A leucine on one helix of the target, a DUF1871 domain-containing protein from Planctomycetaceae, meets both chains of the starting antibody Fv. All structures and outcomes here come from computation, with nothing measured in the lab.

Target: MKLNIENRKYEFVLRSLHERWDPIGIYSEDAPYDEYARYASGVIKLLELGSQVNEIYDYLFSVETLSIGLKGDPKRTLEFAEWIKDSYSDEFK

Starting Fv: VH: EVQLVESGGGLVQPGGSLRLSCAASGFTLASYGMHWVRQAPGKGLEWVASIILVEDLIYYADSVKGRFTISADTSKNTAYLQMNSLRAEDTAVYYCARGLSVIVFDYWGQGTLVTVSS VL: DIQMTQSPSSLSASVGDRVTITCRASQSIDYKLAWYQQKPGKAPKLLIYSATTLQSGVPSRFSGSRSGTDFTLTISSLQPEDFATYYCQQFFNNTATFGQGTKVEIK

Predicted starting complex, target first:
Amino acid sequence: MKLNIENRKYEFVLRSLHERWDPIGIYSEDAPYDEYARYASGVIKLLELGSQVNEIYDYLFSVETLSIGLKGDPKRTLEFAEWIKDSYSDEFK
Amino acid sequence: EVQLVESGGGLVQPGGSLRLSCAASGFTLASYGMHWVRQAPGKGLEWVASIILVEDLIYYADSVKGRFTISADTSKNTAYLQMNSLRAEDTAVYYCARGLSVIVFDYWGQGTLVTVSS
Amino acid sequence: DIQMTQSPSSLSASVGDRVTITCRASQSIDYKLAWYQQKPGKAPKLLIYSATTLQSGVPSRFSGSRSGTDFTLTISSLQPEDFATYYCQQFFNNTATFGQGTKVEIK
């Protein structure tokens, strides 16, 4: 009641980015959800467009390697892209 | 397969206008960024404009601000460059290119020639 | 604005040579630099991004490095298909600036 669907979608994706993807490795149980917050809206946009897993992967891998500047982990990032596409669909069907 | 096809180039007089199109296939335009990079005959590469659709961001090179407008029609999977107040120094091959969350160009079209001459 | 000074403007080399091309940024750009290859009459092709990371499908003879604001593209053993013009490009501050290019010619 207090949160609309858009806020619930944002919180779901924000938590998923920190708890399940976390390419930097900064998540802990008490950590704030602030490191990946700027990418949550982009991920939501891709999910709402019905983007394919490879398109979600391309965005996340570019964040990892170009925006953050890490070497990148293709396997983990692909697995997360697969997981978030399925989980988001199930959660907000 | 990712393909980008530019069109709309041609001969135009100084002060004139021209609209370039970049038809994308093999990917959903809305999930990526699209960019224009130009190359004057015998010269190097010059970035012109970017639209990063995933993040709803638009950027222009200083040399074209106020004269050029980048846009996209996601229903047609096509990006555009509206070029106004054209000058002789705008003469170049104009490439469209795909990018992601930043201004880096992983796929390029074949280019379309714009000639600005009296 | 960020200026990219690329050197040399051209070089001549033989197949098998080690080739080194440099770019200097006018200010710190962190690792936000890409390298492109362009053959005559063709669109450029991305080789390296984030200063050191090879794009998928690019041969391992290409490598990138950074020392402060100096960036280097190295071709460890030049092949016939590597004769081309190479450009560096910064992508710091949501802008893009190319170096002027380095033409690699057959000796």
């Amino acid at each position: 009641m207090k949160l609309n669907i858009e806020n619930r979608k944002y919180e779901f994706v924000l938590r998923s980015l920190h708890e399940r993807w976390d390419p930097i490795g900064i998540y802990s149980e008490d950590a704030p959800y602030d490191e990946y917050a700027r990418y949550a809206s982009g991920v939501i946009k891709l999910l709402e467009l019905g983007s394919q897993v490879n398109e979600i992967y391309d965005y996340l891998f570019s964040v990892e390697t170009l925006s953050i500047g890490l070497k990148g982990d293709p396997k983990r990032t692909l697995e997360f892209a697969e997981w978030i596409k399925d989980s988001y669909s199930d959660e907000f069907k | 397969e990712v393909q980008l096809v530019e069109s709309g180039g041609g001969l135009v007089q100084p002060g004139g206008s021209l609209r370039l199109s970049c038809a994308a296939s093999g990917f959903t335009l809305a999930s990526y960024g699209m960019h224009w990079v130009r190359q004057a005959p015998g010269k190097g590469l010059e970035w012109v404009a970017s639209i990063i659709l995933v993040e709803d961001l638009i950027y222009y090179a200083d040399s074209v601000k106020g004269r050029f407008t980048i846009s996209a029609d996601t229903s047609k999977n096509t990006a555009y460059l509206q070029m106004n107040s054209l000058r002789a120094e705008d003469t170049a091959v104009y490439y469209c290119a795909r990018g992601l969350s930043v201004i880096v160009f992983d796929y390029w079209g074949q280019g379309t020639l714009v000639t600005v001459s009296s | 604005d960020i200026q990219m000074t690329q050197s040399p403007s051209s070089l001549s080399a033989s197949v098998g040579d080690r080739v080194t091309i440099t770019c200097r940024a006018s200010q710190s750009i962190d690792y936000k630099l890409a390298w492109y290859q362009q053959k005559p009459g063709k669109a450029p092709k991305l080789l390296i991004y984030s200063a050191t990371t090879l794009q998928s499908g690019v041969p391992s003879r290409f490598s990138g490095s950074r020392s402060g604001t100096d960036f280097t593209l190295t071709i460890s053993s030049l092949q016939p298909e590597d004769f081309a013009t190479y450009y560096c490009q910064q992508f710091f501050n949501n802008t893009a600036t190319f170096g002027q290019g380095t033409k690699v010619e057959i000796k």

Numbering is sequential along each chain. The target's Leu66 lies against heavy-chain Val102 and light-chain Tyr49 and Phe91. The starting design is the current lead until a candidate outranks it.

## Candidate 1

Heavy-chain Asp56→Trp replaces a CDR-H2 residue that forms a salt bridge with the target's Lys45. Computed binding goes down. Tryptophan lies against the lysine but cannot pair with its charge, which probably explains the drop.

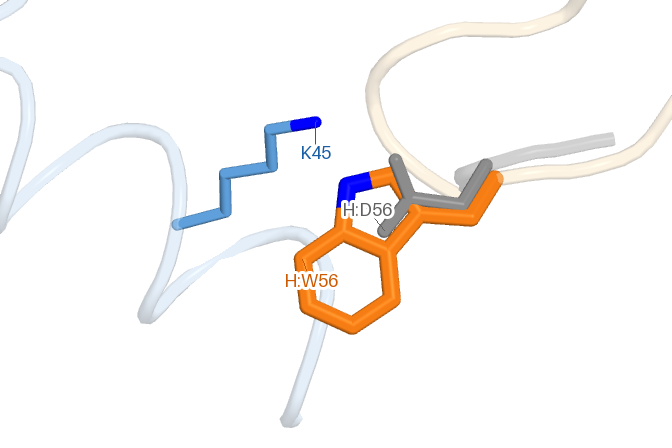
Heavy-chain Asp56→Trp beside target Lys45, with the old side chain gray, the new one orange and target residues blue. The close-ups each come from a single predicted structure, whose polar contacts are dashed; the text goes by what most predictions agree on, which may be fewer bonds.

## Candidate 2

This candidate combines heavy-chain Tyr32→Phe + light-chain Ser50→Asn. The tyrosine rests on target Glu55 and Asp58 and hydrogen-bonds to the latter, while the serine bonds to the backbone of target Thr65. The pair ranks lower, with no reliable bound structure. Losing the tyrosine hydroxyl may matter, but either swap could be responsible.

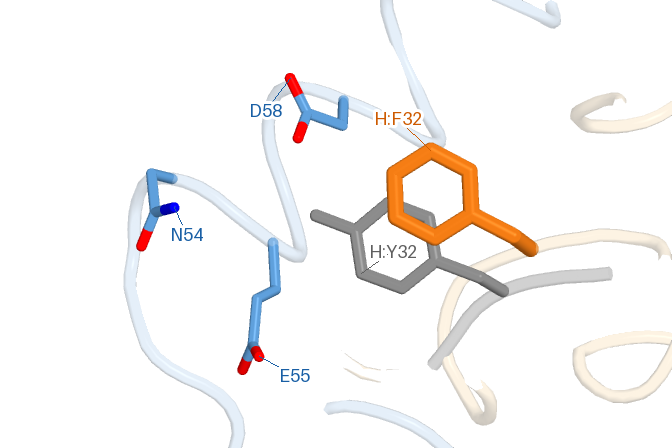
Heavy-chain Tyr32→Phe near target Asn54, Glu55 and Asp58.

## Candidate 3

Light-chain Phe91→Arg changes a CDR-L3 ring that sits against target Leu66. It ranks lower. Arginine keeps that contact and bonds to the leucine's backbone, but heavy-chain Ser101 loses its bond to target Ser67. A ring likely suits this nonpolar spot better than a charge.

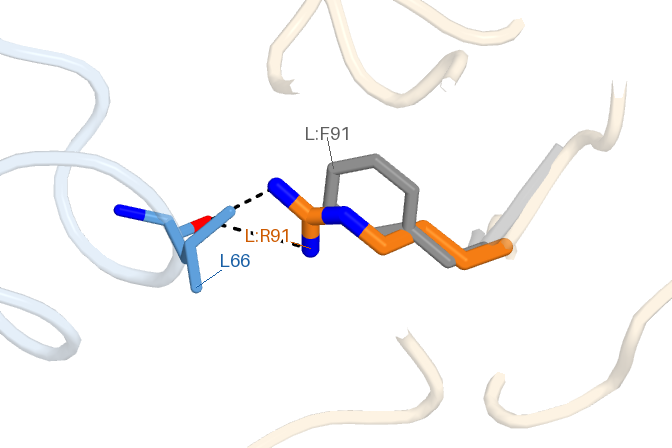
Light-chain Phe91→Arg at target Leu66.

## Candidate 4

Heavy-chain Ala30→Gly + Ser31→Ile alters CDR-H1, where alanine grazes target Leu49 and serine bonds to target Ser51 and touches target Glu55. Computed binding falls, and the placement of the Fv is uncertain. Isoleucine cannot make the serine's bond, though the more flexible glycine may also contribute.

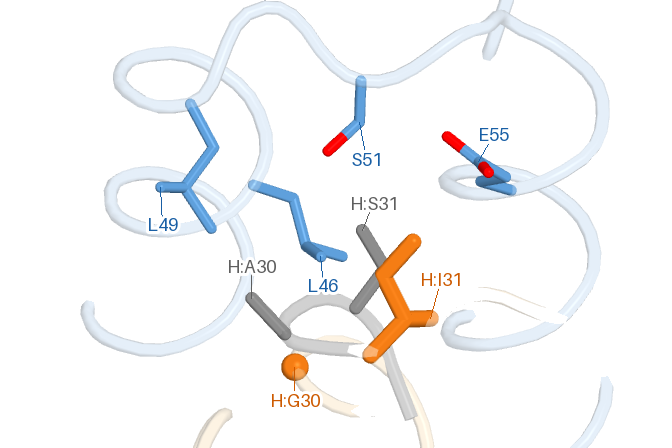
Heavy-chain Ala30→Gly + Ser31→Ile near target Leu46, Leu49, Ser51 and Glu55.

## Candidate 5

In CDR-H3, heavy-chain Ser101→Pro replaces a residue that touches target Tyr59 and hydrogen-bonds to target Ser62 and Ser67. The ranking holds about level. Proline gives up both bonds and nestles against Tyr59 and Ser62, while heavy-chain Ser31 gains a bond to target Glu55. The gains may offset the losses.

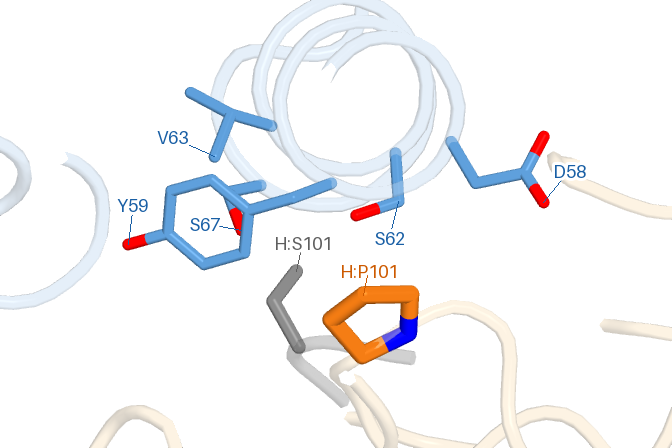
Heavy-chain Ser101→Pro among target Asp58, Tyr59, Ser62, Val63 and Ser67.

## Candidate 6

Heavy-chain Val54→Lys changes the CDR-H2 residue tucked against target Gly42, Leu46 and Tyr59. Computed binding drops steeply, and no dependable pose emerges. A long cation is probably a poor fit for this nonpolar patch beside target Lys45.

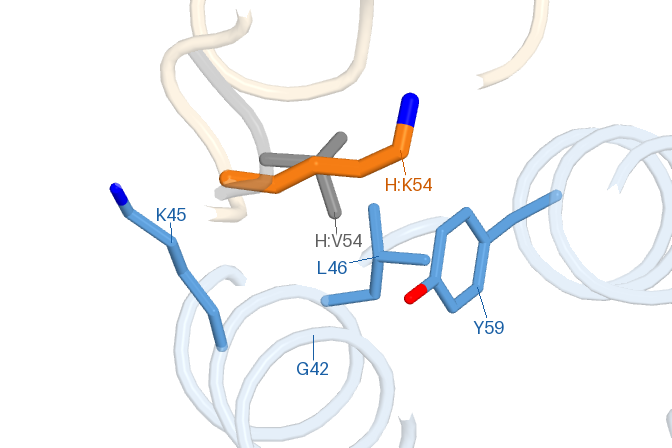
Heavy-chain Val54→Lys near target Gly42, Lys45, Leu46 and Tyr59.

## Candidate 7

The swaps are heavy-chain Thr28→Tyr + Val104→Trp. Threonine bonds to target Glu55 through both backbone and side chain, and valine only brushes target Leu66. This candidate ranks far lower, and its contacts cannot be trusted. Either bulky ring might crowd the interface.

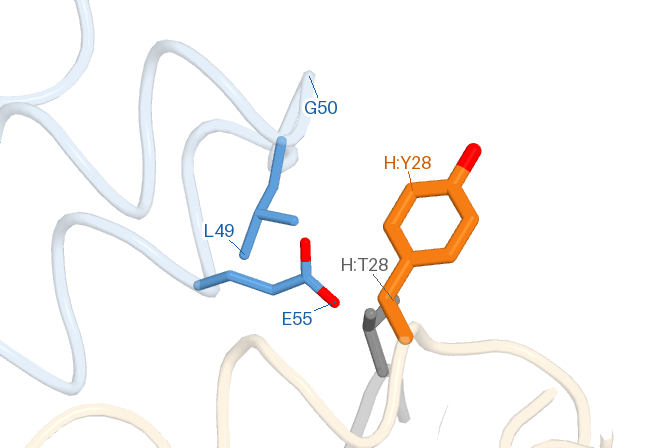
Heavy-chain Thr28→Tyr near target Leu49, Gly50 and Glu55.

## Candidate 8

Heavy-chain Glu55→Asp + light-chain Lys32→Glu shortens an acid that touches and bonds to target Tyr59, and reverses the charge of a lysine bonded to the backbone of target Ser67. Computed binding goes down sharply, leaving the pose in doubt. Glutamate cannot donate a hydrogen bond as lysine does, but this pair alone cannot place the blame.

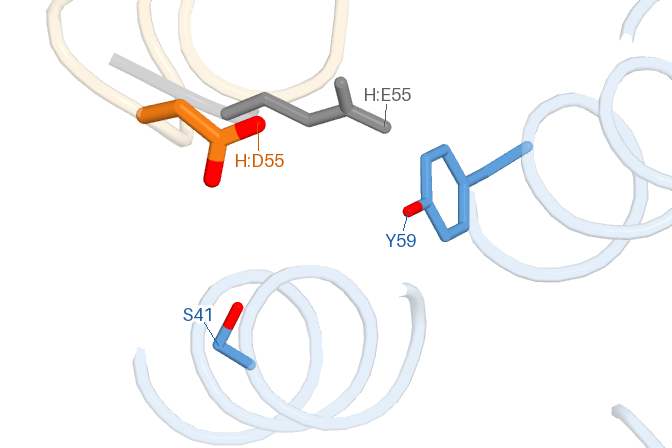
Heavy-chain Glu55→Asp, laid onto the earlier design's pose, near target Ser41 and Tyr59.

## Candidate 9

Heavy-chain Glu55→Asp + Ser101→Pro changes two neighbours of target Tyr59: the glutamate bonded to it and the serine bonded to target Ser62 and Ser67. Computed binding is essentially unchanged. Aspartate scarcely reaches Tyr59, proline rests on Tyr59 and Ser62, and heavy-chain Leu100 and Val104 settle against target Leu66. Since proline alone is neutral, the shorter acid seems tolerated, which points to light-chain Lys32→Glu in candidate 8.

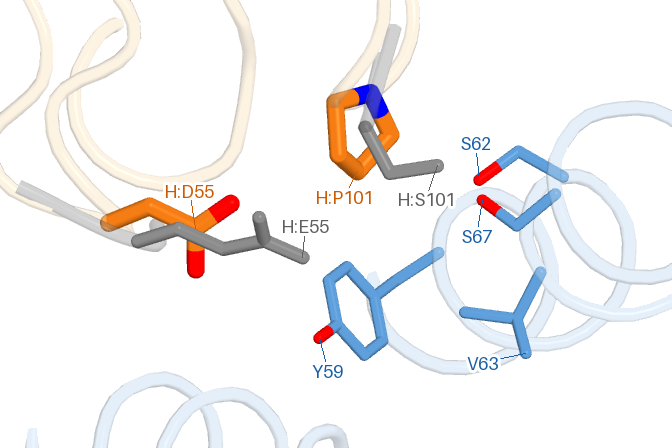
Heavy-chain Glu55→Asp + Ser101→Pro near target Tyr59, Ser62, Val63 and Ser67.

## Candidate 10

Heavy-chain Ser101→Asn revisits the serine that touches target Tyr59 and bonds to target Ser62 and Ser67. It ranks higher and becomes the current lead. Asparagine keeps all those partners, heavy-chain Ser31 gains a bond to target Glu55, and light-chain Lys32 lets go of target Ser67. The amide may fit better, though the contacts do not clearly explain the gain.

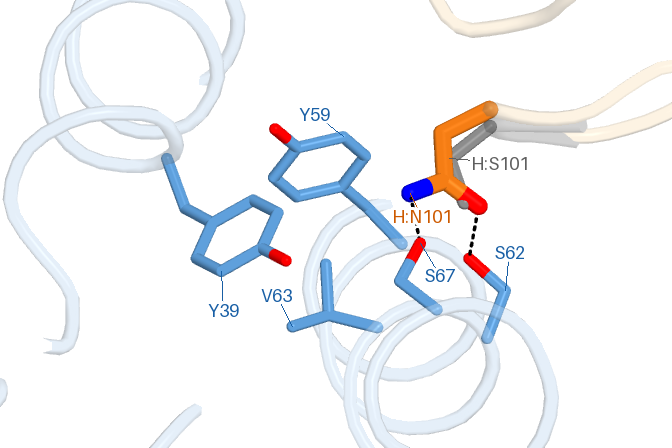
Heavy-chain Ser101→Asn among target Tyr39, Tyr59, Ser62, Val63 and Ser67.

## Candidate 11

Heavy-chain Leu57→Asn + Asp106→Gln replaces two residues with no lasting hold on the target. Computed binding goes up, and both swaps join the current lead. Asn57 stays clear, Gln106 just grazes target Leu66, and heavy-chain Ser31 loses its bond to target Glu55. These contacts explain little, and neither swap can be credited alone.

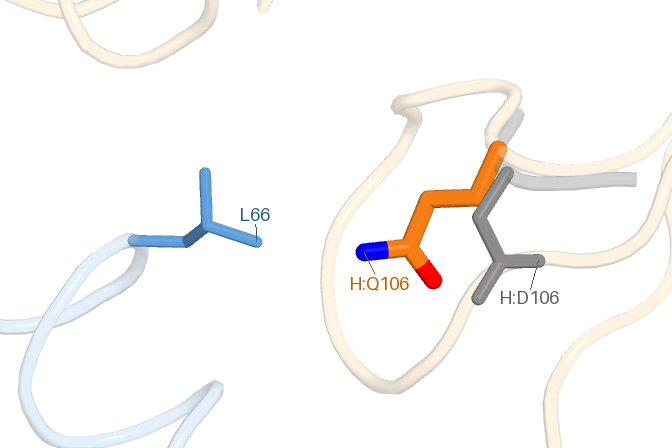
Heavy-chain Asp106→Gln beside target Leu66.

## Candidate 12

Heavy-chain Tyr32→Gly + Asp56→Gly removes the ring on target Glu55 and Asp58 and the salt bridge to target Lys45. The result ranks much lower. Neither glycine keeps a steady contact, and heavy-chain Ser31 loses its bond to target Ser51. Stripping two anchors together probably accounts for the fall.

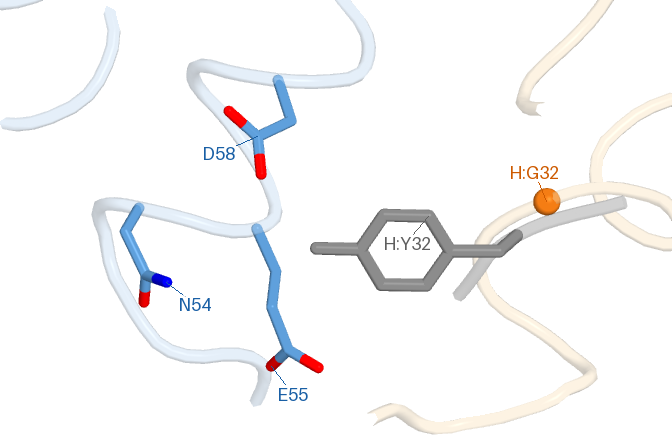
Heavy-chain Tyr32→Gly near target Asn54, Glu55 and Asp58.

## Candidate 13

Heavy-chain Leu100→Val shortens a CDR-H3 side chain lying on target Asp58 and Ser62. Computed binding rises substantially, making this the current lead. Valine rests on target Tyr59 and Ser62, and heavy-chain Ser31 regains its bond to target Glu55, although heavy-chain Val54 leaves target Gly42. A compact nonpolar group likely fits better against the ring than a longer one against the acid.

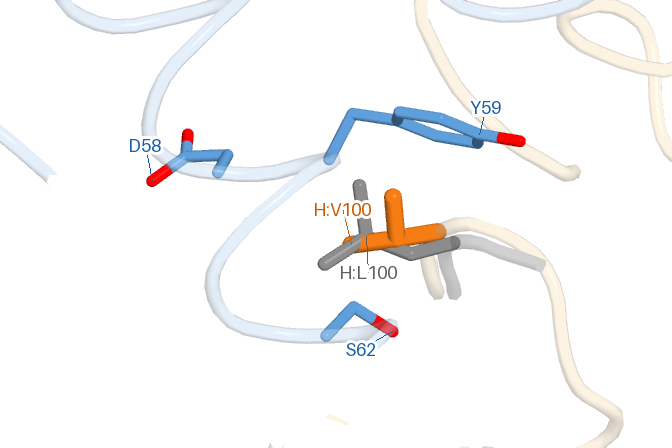
Heavy-chain Leu100→Val against target Asp58, Tyr59 and Ser62.

## Candidate 14

Heavy-chain Phe27→Asp replaces a CDR-H1 ring in faint contact with target Glu55. The candidate ranks lower. Aspartate bonds to target Asn54 but sits close to target Glu55 and Asp58, and heavy-chain Ser31 loses its bond to that glutamate. Repulsion between the acids probably outweighs the new bond.

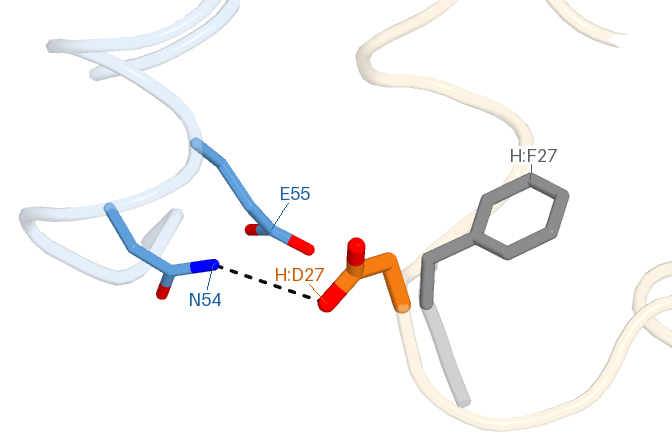
Heavy-chain Phe27→Asp near target Asn54 and Glu55.

## Candidate 15

Heavy-chain Val100→Arg changes the residue seated on target Tyr59 and Ser62. Down goes computed binding, by a wide margin. Arginine forms a salt bridge with target Asp58 but, like the earlier leucine, lies on Asp58 and Ser62 instead of Tyr59. Compact fit seems to matter more here than charge pairing.

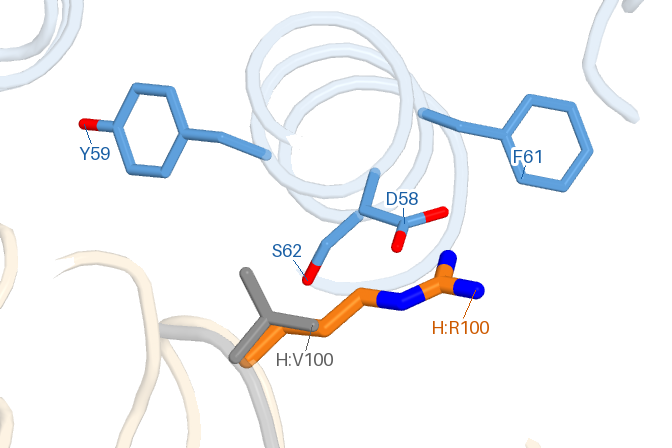
Heavy-chain Val100→Arg near target Asp58, Tyr59, Phe61 and Ser62.

## Candidate 16

Heavy-chain Ala30→Gly + Ser31→Ile returns, on the current lead. Alanine now skims target Lys45 and Leu49, and serine bonds to target Ser51 and Glu55. The pair ranks lower. Glycine makes no steady contact and isoleucine meets target Leu46, while heavy-chain Thr28 loses its backbone bond to target Glu55 and heavy-chain Glu55 leaves target Tyr59. The new nonpolar contact apparently cannot repay the lost polar ones.

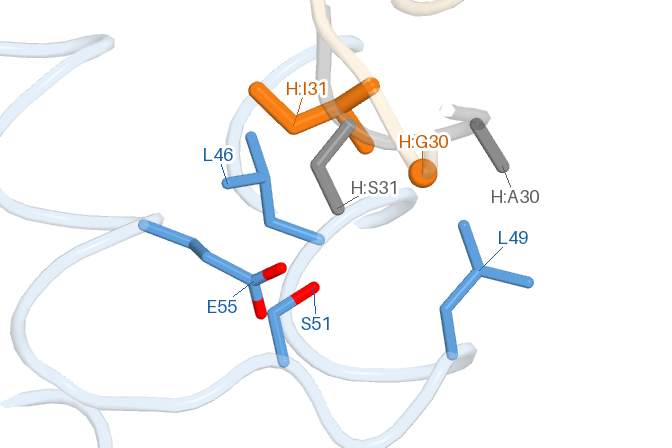
Heavy-chain Ala30→Gly + Ser31→Ile near target Leu46, Leu49, Ser51 and Glu55.

## The resulting design

Candidate 13 is the best overall, carrying heavy-chain Leu57→Asn + Leu100→Val + Ser101→Asn + Asp106→Gln. It ranks far higher than the start, and its interface is predicted with confidence. Light-chain Tyr31, never swapped, now bonds to the target's backbone from Leu66 to Gly69.

Final Fv: VH: EVQLVESGGGLVQPGGSLRLSCAASGFTLASYGMHWVRQAPGKGLEWVASIILVEDNIYYADSVKGRFTISADTSKNTAYLQMNSLRAEDTAVYYCARGVNVIVFQYWGQGTLVTVSS VL: DIQMTQSPSSLSASVGDRVTITCRASQSIDYKLAWYQQKPGKAPKLLIYSATTLQSGVPSRFSGSRSGTDFTLTISSLQPEDFATYYCQQFFNNTATFGQGTKVEIK

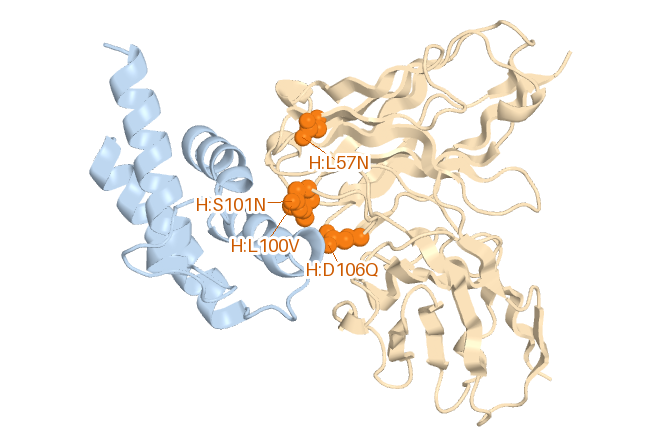
The whole final complex, with the target pale blue, the binder pale orange and side chains that differ from the start as orange spheres.

## What the target wants

Around the target's Tyr59, the predictions favor compact side chains: valine at heavy-chain positions 54 and 100, and asparagine at 101 to reach target Ser62 and Ser67. Target Leu66 takes nonpolar cover from heavy-chain Val102 and light-chain Tyr49 and Phe91.

The charged residues of the site appear to need polar partners: heavy-chain Asp56 for target Lys45, and the hydroxyls of heavy-chain Thr28, Ser31 and Tyr32 for target Glu55 and Asp58. The evidence for those hydroxyls comes only from paired swaps.

The predictions disfavor long cations at heavy-chain 54 and 100 or light-chain 91, and an acid at heavy-chain 27 or, less certainly, light-chain 32. A new salt bridge or hydrogen bond does not by itself raise computed binding.